# Mutating a minibinder against an Actinomadura TldD/PmbA protein

The target is a TldD/PmbA family protein from Actinomadura.

Target sequence: MPQPNDEAISHLTALAERLNDADLLVERAFGQRYPQLSIKNTNMRDGRGWELLSGAIGVVVDRGQSWFTWDDGDRISPTELVDVAAERVMRALTVSRPV

Starting binder sequence: MSLREELLVYLESFLRNVDSYYRDVEEVRRRPDASREEVEAKAREAAELAESLRRRKLRKTAERLRRAA

Modelled complex:
Amino acid sequence: MPQPNDEAISHLTALAERLNDADLLVERAFGQRYPQLSIKNTNMRDGRGWELLSGAIGVVVDRGQSWFTWDDGDRISPTELVDVAAERVMRALTVSRPV
Amino acid sequence: MSLREELLVYLESFLRNVDSYYRDVEEVRRRPDASREEVEAKAREAAELAESLRRRKLRKTAERLRRAA
Repeated sequence: MPQPNDEAISHLTALAERLNDADLLVERAFGQRYPQLSIKNTNMRDGRGWELLSGAIGVVVDRGQSWFTWDDGDRISPTELVDVAAERVMRALTVSRPV
Repeated sequence: MSLREELLVYLESFLRNVDSYYRDVEEVRRRPDASREEVEAKAREAAELAESLRRRKLRKTAERLRRAA
């Protein structure tokens, strides 16, 4: 049987593959007690980084359902909806411009 | 970039993302094969995305302001 962290790592890996955006630097932090993705918007003017356009994403299991969650506990989407999660993450961490 | 400018860009990103969510709803509404249920589901998704993003943006803004003090 896979370990709980192995399932979380699998979900986070799938999400990381969908976050294929030139402005986002996605780092995998799977060696921590709770595996997570650390994401930073690199489209920054002076090299300081956009603290406001960064975040960490983990997986929480609640009543048999796995959720992608921000590091403050806010839920993003069920882990089965990887495309939905990726869209939500990109819209939270990037500057959206029409056309 | 100054803190004020950073916060204004952050607010702009929120507003433009919310606009994008509701443009997605309009795209579904314009499809001739879209059912009423599909349009309503997309509208609920847009409202949930906007509320979730608003909560996150407000938390990040408050944290940023505390660090600037």

All structures and effects on binding here are a prediction model's guesses, presumably reasonable but not measured.

## The binder's second helix and the target's D72 loop

What does R59L, in the binder's second helix, do?

Prediction: The mutant binds more weakly, by the model. Binder R59 lies against target D72 and forms a salt bridge with it. Leucine is shorter and uncharged, and the model cannot place the mutant reliably, so it may be a poor partner for this acidic loop. The starting design remains the parent sequence.

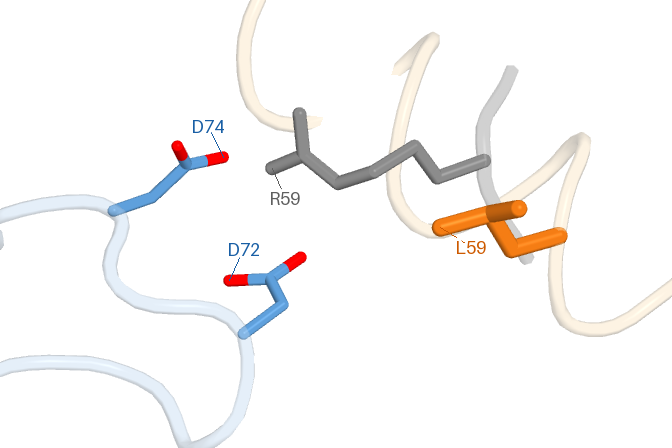
R59L near target D72 and D74, with the old side chain in gray, the new one in orange and target residues in blue. The close-ups each come from a single predicted structure, whose polar contacts are dashed; the discussion ignores those that don't recur across predictions.

What about R59Y together with K60R next door?

Prediction: The pair comes out behind. Tyrosine gives up the charge pairing with target D72, while arginine enlarges a lysine that only grazes target E51, L52 and S54. No dependable complex emerges, and either mutation could be responsible. Neither is kept.

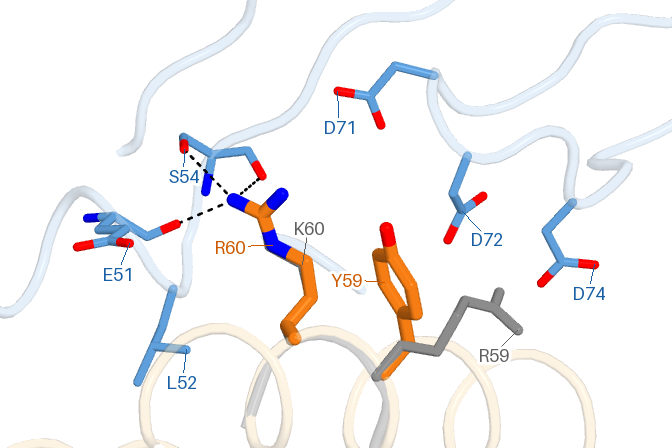
R59Y and K60R with target E51, L52, S54, D71, D72 and D74.

## Contacts along both binder helices

How does Y10Q, in the first helix, fare?

Prediction: It is expected to impair binding. Binder Y10 rests on target L52 and L53 and hydrogen bonds to the backbone of that L52. Glutamine can also form hydrogen bonds, but lacks a broad ring to cover the leucines. That may be why its placement is uncertain, and Y10 stays.

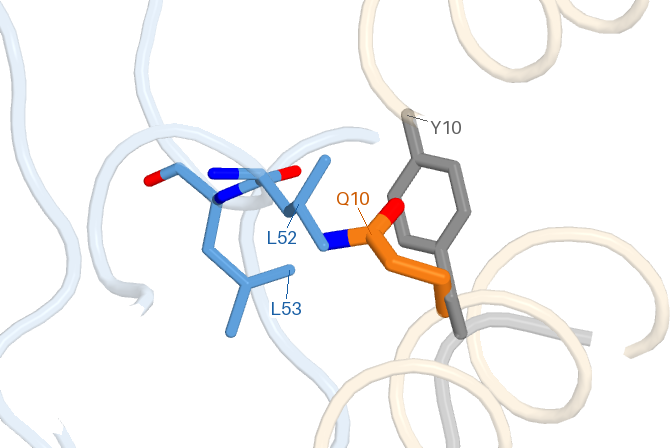
Y10Q beside target L52 and L53.

What happens when L49E and R59K are combined in the second helix?

Prediction: The mutant comes out about level with the parent sequence. Binder L49 leans on target R88, and glutamate turns that contact into a salt bridge. Binder K59 preserves the salt bridge to target D72, and binder K60 gains a hydrogen bond to the backbone of target S54. The new polar contacts may merely offset lost packing, and the parent sequence is unchanged.

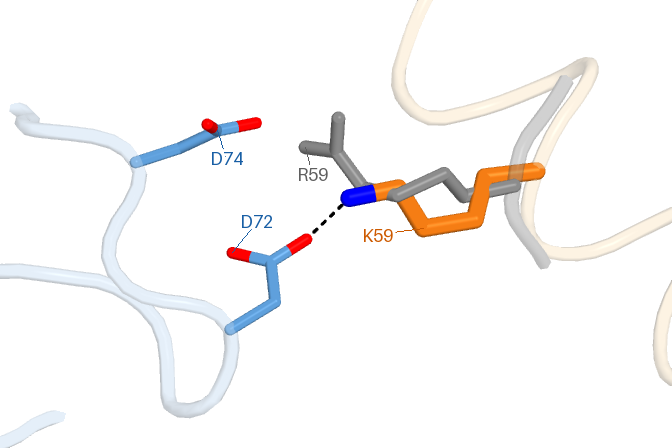
R59K beside target D72 and D74.

How do E6L and R16Y affect the first helix's grip?

Prediction: By the model, this mutant is less likely to bind. In the parent sequence, binder E6 touches target L52 and binder R16 touches target S96. Both mutations trade charge for a more hydrophobic surface. Leucine beside leucine looks reasonable, but the model finds no convincing arrangement, and the contacts do not say why. Both are dropped.

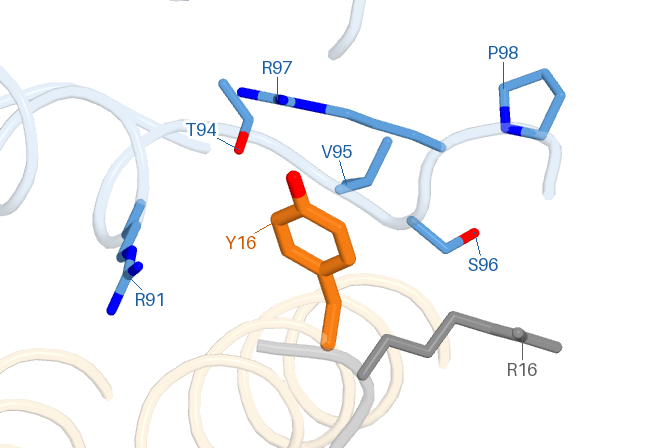
R16Y near target R91 and T94 through P98.

And R16T on its own?

Prediction: Modelled binding is essentially unchanged. Threonine sits against target S96 as arginine does, suggesting that this contact needs neither a long side chain nor a positive charge. The parent sequence keeps R16.

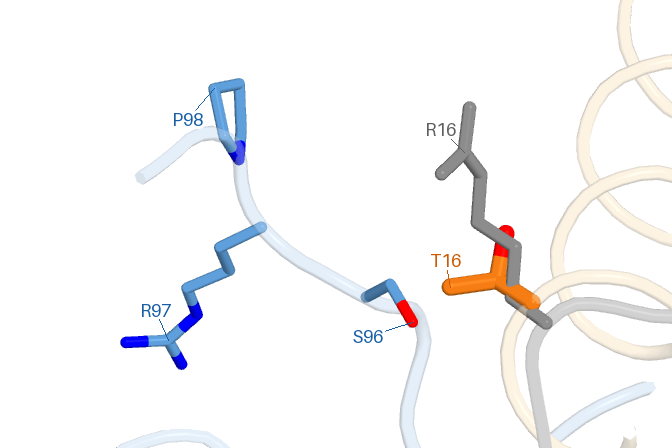
R16T beside target S96, R97 and P98.

## Around target V95 and D74

What follows from pairing S13Q with Y21I in the first helix?

Prediction: The mutant is expected to bind more tightly. Binder position 13 still meets target V95, position 21 still meets target R91, and binder K60 gains a hydrogen bond to the backbone of target S54. The longer glutamine and more compact isoleucine may seat the binder better, though their effects cannot be separated. The new bond is unlikely to be the whole story, since L49E with R59K also has it. Both mutations enter the parent sequence.

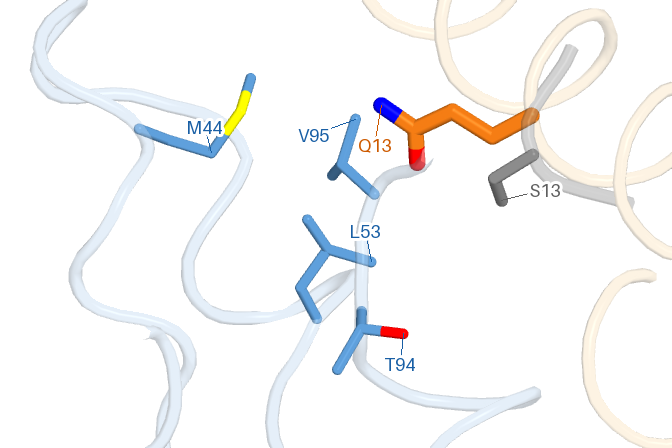
S13Q among target M44, L53, T94 and V95.

How does this parent sequence respond to R55L and K60E in the second helix?

Prediction: The mutant falls far behind, with no trustworthy bound structure. Binder R55 forms a salt bridge with target D74, which leucine cannot do. Binder K60 touches target L52 and hydrogen bonds to the backbone of target E51 and S54. Glutamate cannot donate those bonds and brings negative charge toward an acidic area. Either change could be costly, and both are discarded.

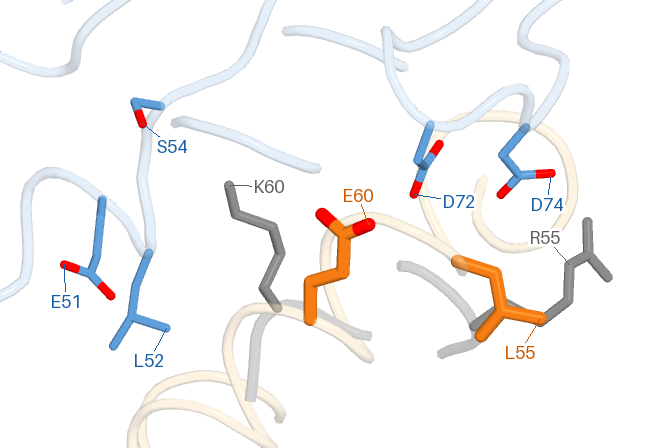
R55L and K60E laid onto the parent's pose, with target E51, L52, S54, D72 and D74.

What if Q13N shortens the binder's glutamine by one carbon?

Prediction: The model expects weaker binding. Binder Q13 lies against target V95, whereas asparagine instead hydrogen bonds to the backbone of target T94. Binder K60 also loses its bond to target S54. Glutamine's reach may allow a better overall fit than the new hydrogen bond does, and Q13 is retained.

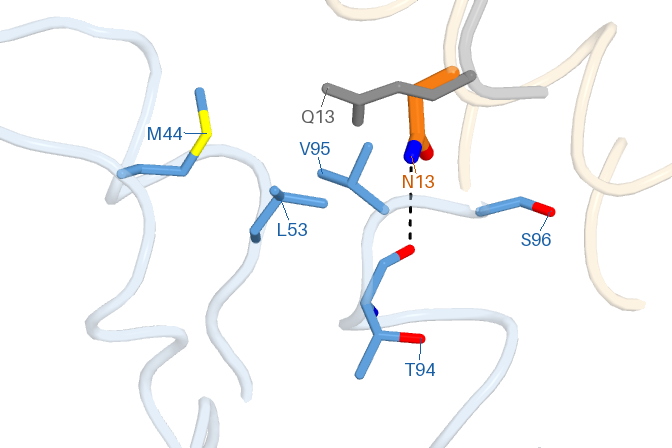
Q13N among target M44, L53, T94, V95 and S96.

What comes of changing neighbors in the second helix with R55V and R56M?

Prediction: Binding becomes much less likely, by the model, which cannot settle on a complex. Valine forfeits the salt bridge to target D74. Binder R56 lies against target W70 and hydrogen bonds to the backbone of target S54; methionine might cover the ring but cannot supply that bond. The lost polar contacts are a plausible cause, and both arginines stay.

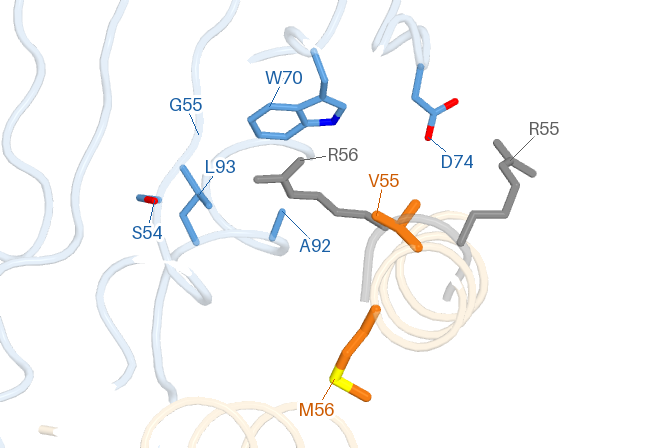
R55V and R56M laid onto the parent's pose, near target S54, W70, D74 and A92.

## The target's acidic loop and its W50 to S54 stretch

What does R59Y do alone, in the parent sequence carrying Q13 and I21?

Prediction: It comes out far ahead. Tyrosine keeps contact with target D72 while giving up the salt bridge. Elsewhere, binder N17 gains a hydrogen bond to target R91, binder E48 a salt bridge to target R88, and binder L49 contact with target E87, although binder S20 loses its hydrogen bond to target R91.

The ring may let the binder settle more favorably against the target helix, something leucine apparently does not achieve. The earlier tyrosine mutant carries K60R and lacks Q13 and I21, so context seems to matter. R59Y joins the parent sequence.

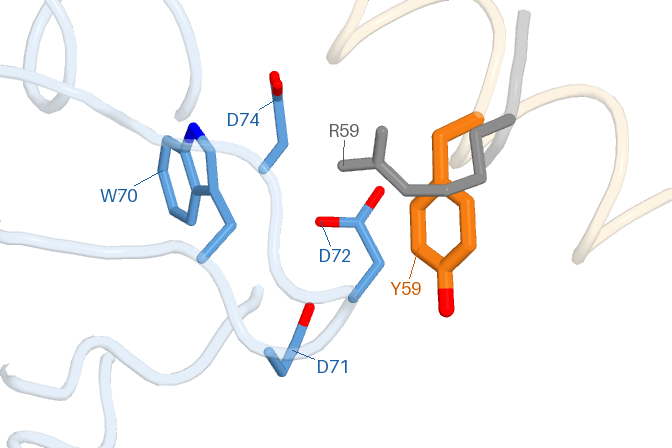
R59Y beside target W70, D71, D72 and D74.

Where do E6V in the first helix and E48A in the second leave the design?

Prediction: Together they are expected to impair binding severely, and the binder's position becomes uncertain. Binder E6 only brushes target W50 and L52, while binder E48 pairs with target R88. Losing that salt bridge is a tempting explanation, but valine also favors helices less than glutamate does. Neither mutation is carried forward.

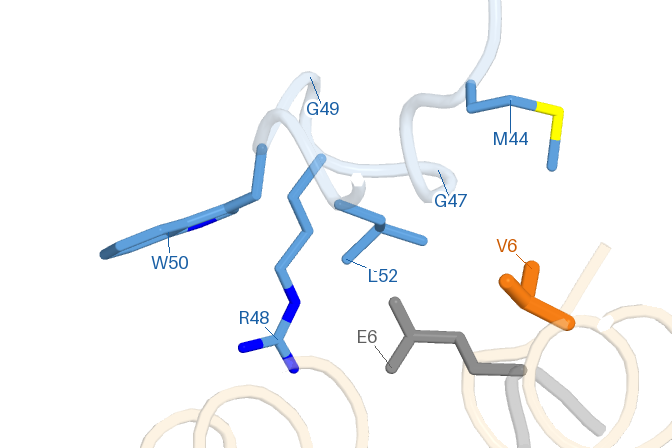
E6V near target M44, R48, W50 and L52.

What is the effect of R56V with R64Y, both in the second helix?

Prediction: This mutant is far less likely to bind, by the model. Binder R56 now forms a salt bridge with target D71 as well as contacting target W70 and the S54 backbone. Valine is too short and nonpolar to do the same. Binder R64 rests on target L52, but without a reliable complex the tyrosine's role is unknown. Both mutants lacking R56 fare badly, which suggests its importance without isolating it. The parent sequence stands.

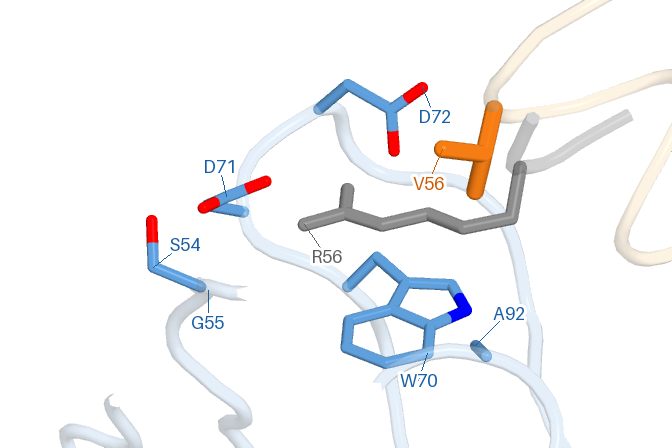
R56V laid onto the parent's pose, near target S54, W70, D71 and D72.

## The target's R91 helix and the binder's N-terminus

How does the second helix take L53F combined with the reversal Y59R?

Prediction: The mutant lands far behind. Like the leucine it replaces, binder F53 contacts target R91 and A92, and binder R59 restores the salt bridge to target D72. Binder Q13 gains a hydrogen bond to the backbone of target T94, but the contacts with target E87, R88 and R91 that arrived with Y59 disappear. The reversal probably undoes that fit, though phenylalanine's bulk may contribute. Neither change is kept.

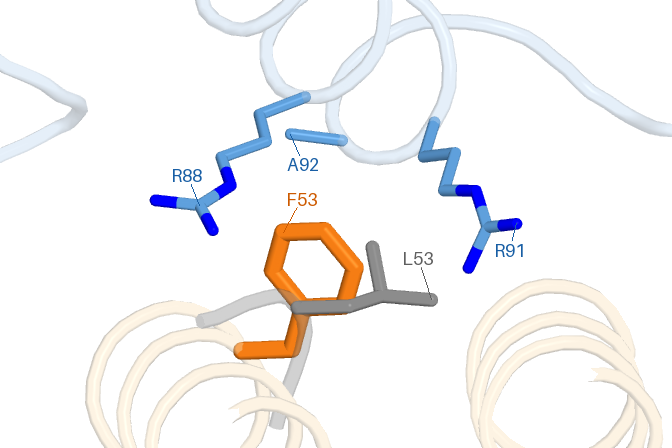
Binder L53F against target R88, R91 and A92.

What does M1Y do at the binder's N-terminus?

Prediction: The model expects much weaker binding. Binder M1 has no lasting contact with the target, whereas tyrosine reaches target W50. Binder Q13 also gains contact with target T94 and hydrogen bonds to the backbone of target R91 and T94. These gains do not explain the outcome, a reminder that added contacts need not improve a design. M1 stays.

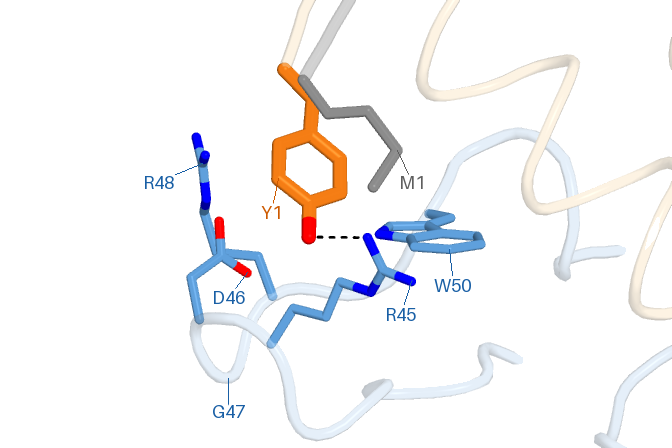
M1Y near target R45, D46, G47, R48 and W50.

What if each helix receives a phenylalanine, through I21F and L53F?

Prediction: The pair is expected to impair binding greatly, and no clear bound arrangement appears. Binder I21 and L53 both lie against target R91, with the leucine also touching target A92. Larger rings may crowd this spot, although the starting design accommodates tyrosine at position 21 and L53F is never tested alone. The parent sequence is retained.

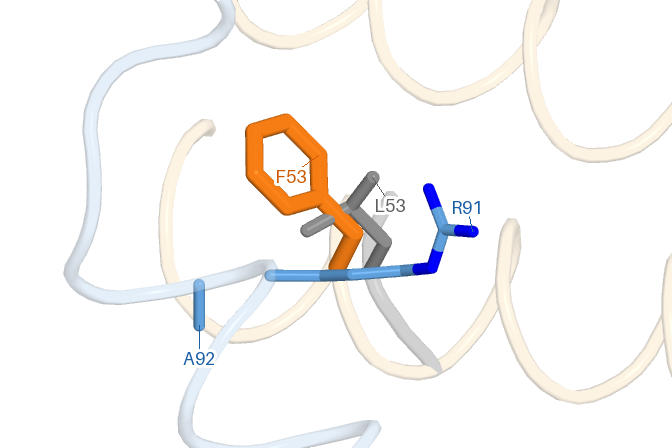
Binder L53F laid onto the parent's pose, beside target R91 and A92.

## The whole interface

The best design carries S13Q, Y21I and R59Y. It comes out far ahead of the start in the prediction, and its interface is modelled with confidence.

Final binder sequence: MSLREELLVYLEQFLRNVDSIYRDVEEVRRRPDASREEVEAKAREAAELAESLRRRKLYKTAERLRRAA

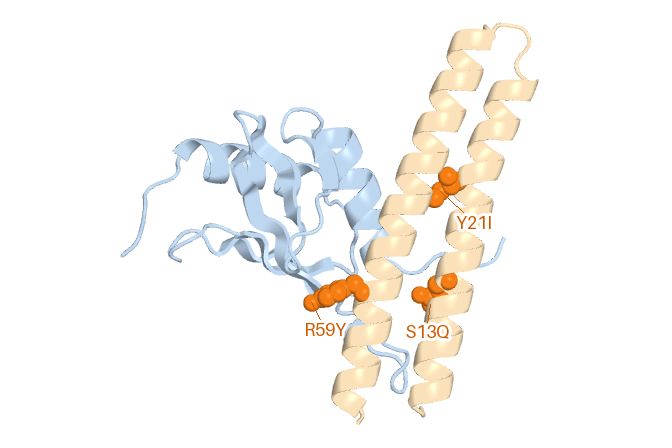
The final complex, with the target in pale blue, the binder in pale orange and the side chains changed by S13Q, Y21I and R59Y as orange spheres.

Along the target's loops, the predictions favor tyrosine at binder position 10, covering target L52 and L53, and glutamine over asparagine at position 13, against target V95. With binder Q13, I21 and K60 in place, they strongly favor tyrosine at position 59 against target D72, even at the cost of a salt bridge.

Nearby, they favor long, positive side chains: binder R55 for target D74, binder R56 for target W70, D71 and the S54 backbone, and binder K60 for that same backbone. Support for these comes from paired mutations, so their individual weights are uncertain.

At the target helix, the favored design offers acidic and polar partners, with binder E48 meeting target R88 and binder N17 and D24 meeting target R91. The aliphatic binder residues I21, L49 and L53 fill in around them.

The predictions argue against stripping the binder's positive patch, putting leucine at position 59 or tyrosine at position 1, and placing phenylalanines at 21 and 53 together. They also disfavor both tested pairs that swap charged residues, including binder E6, for more hydrophobic ones. A new local contact is best judged by what happens across the rest of the modelled interface.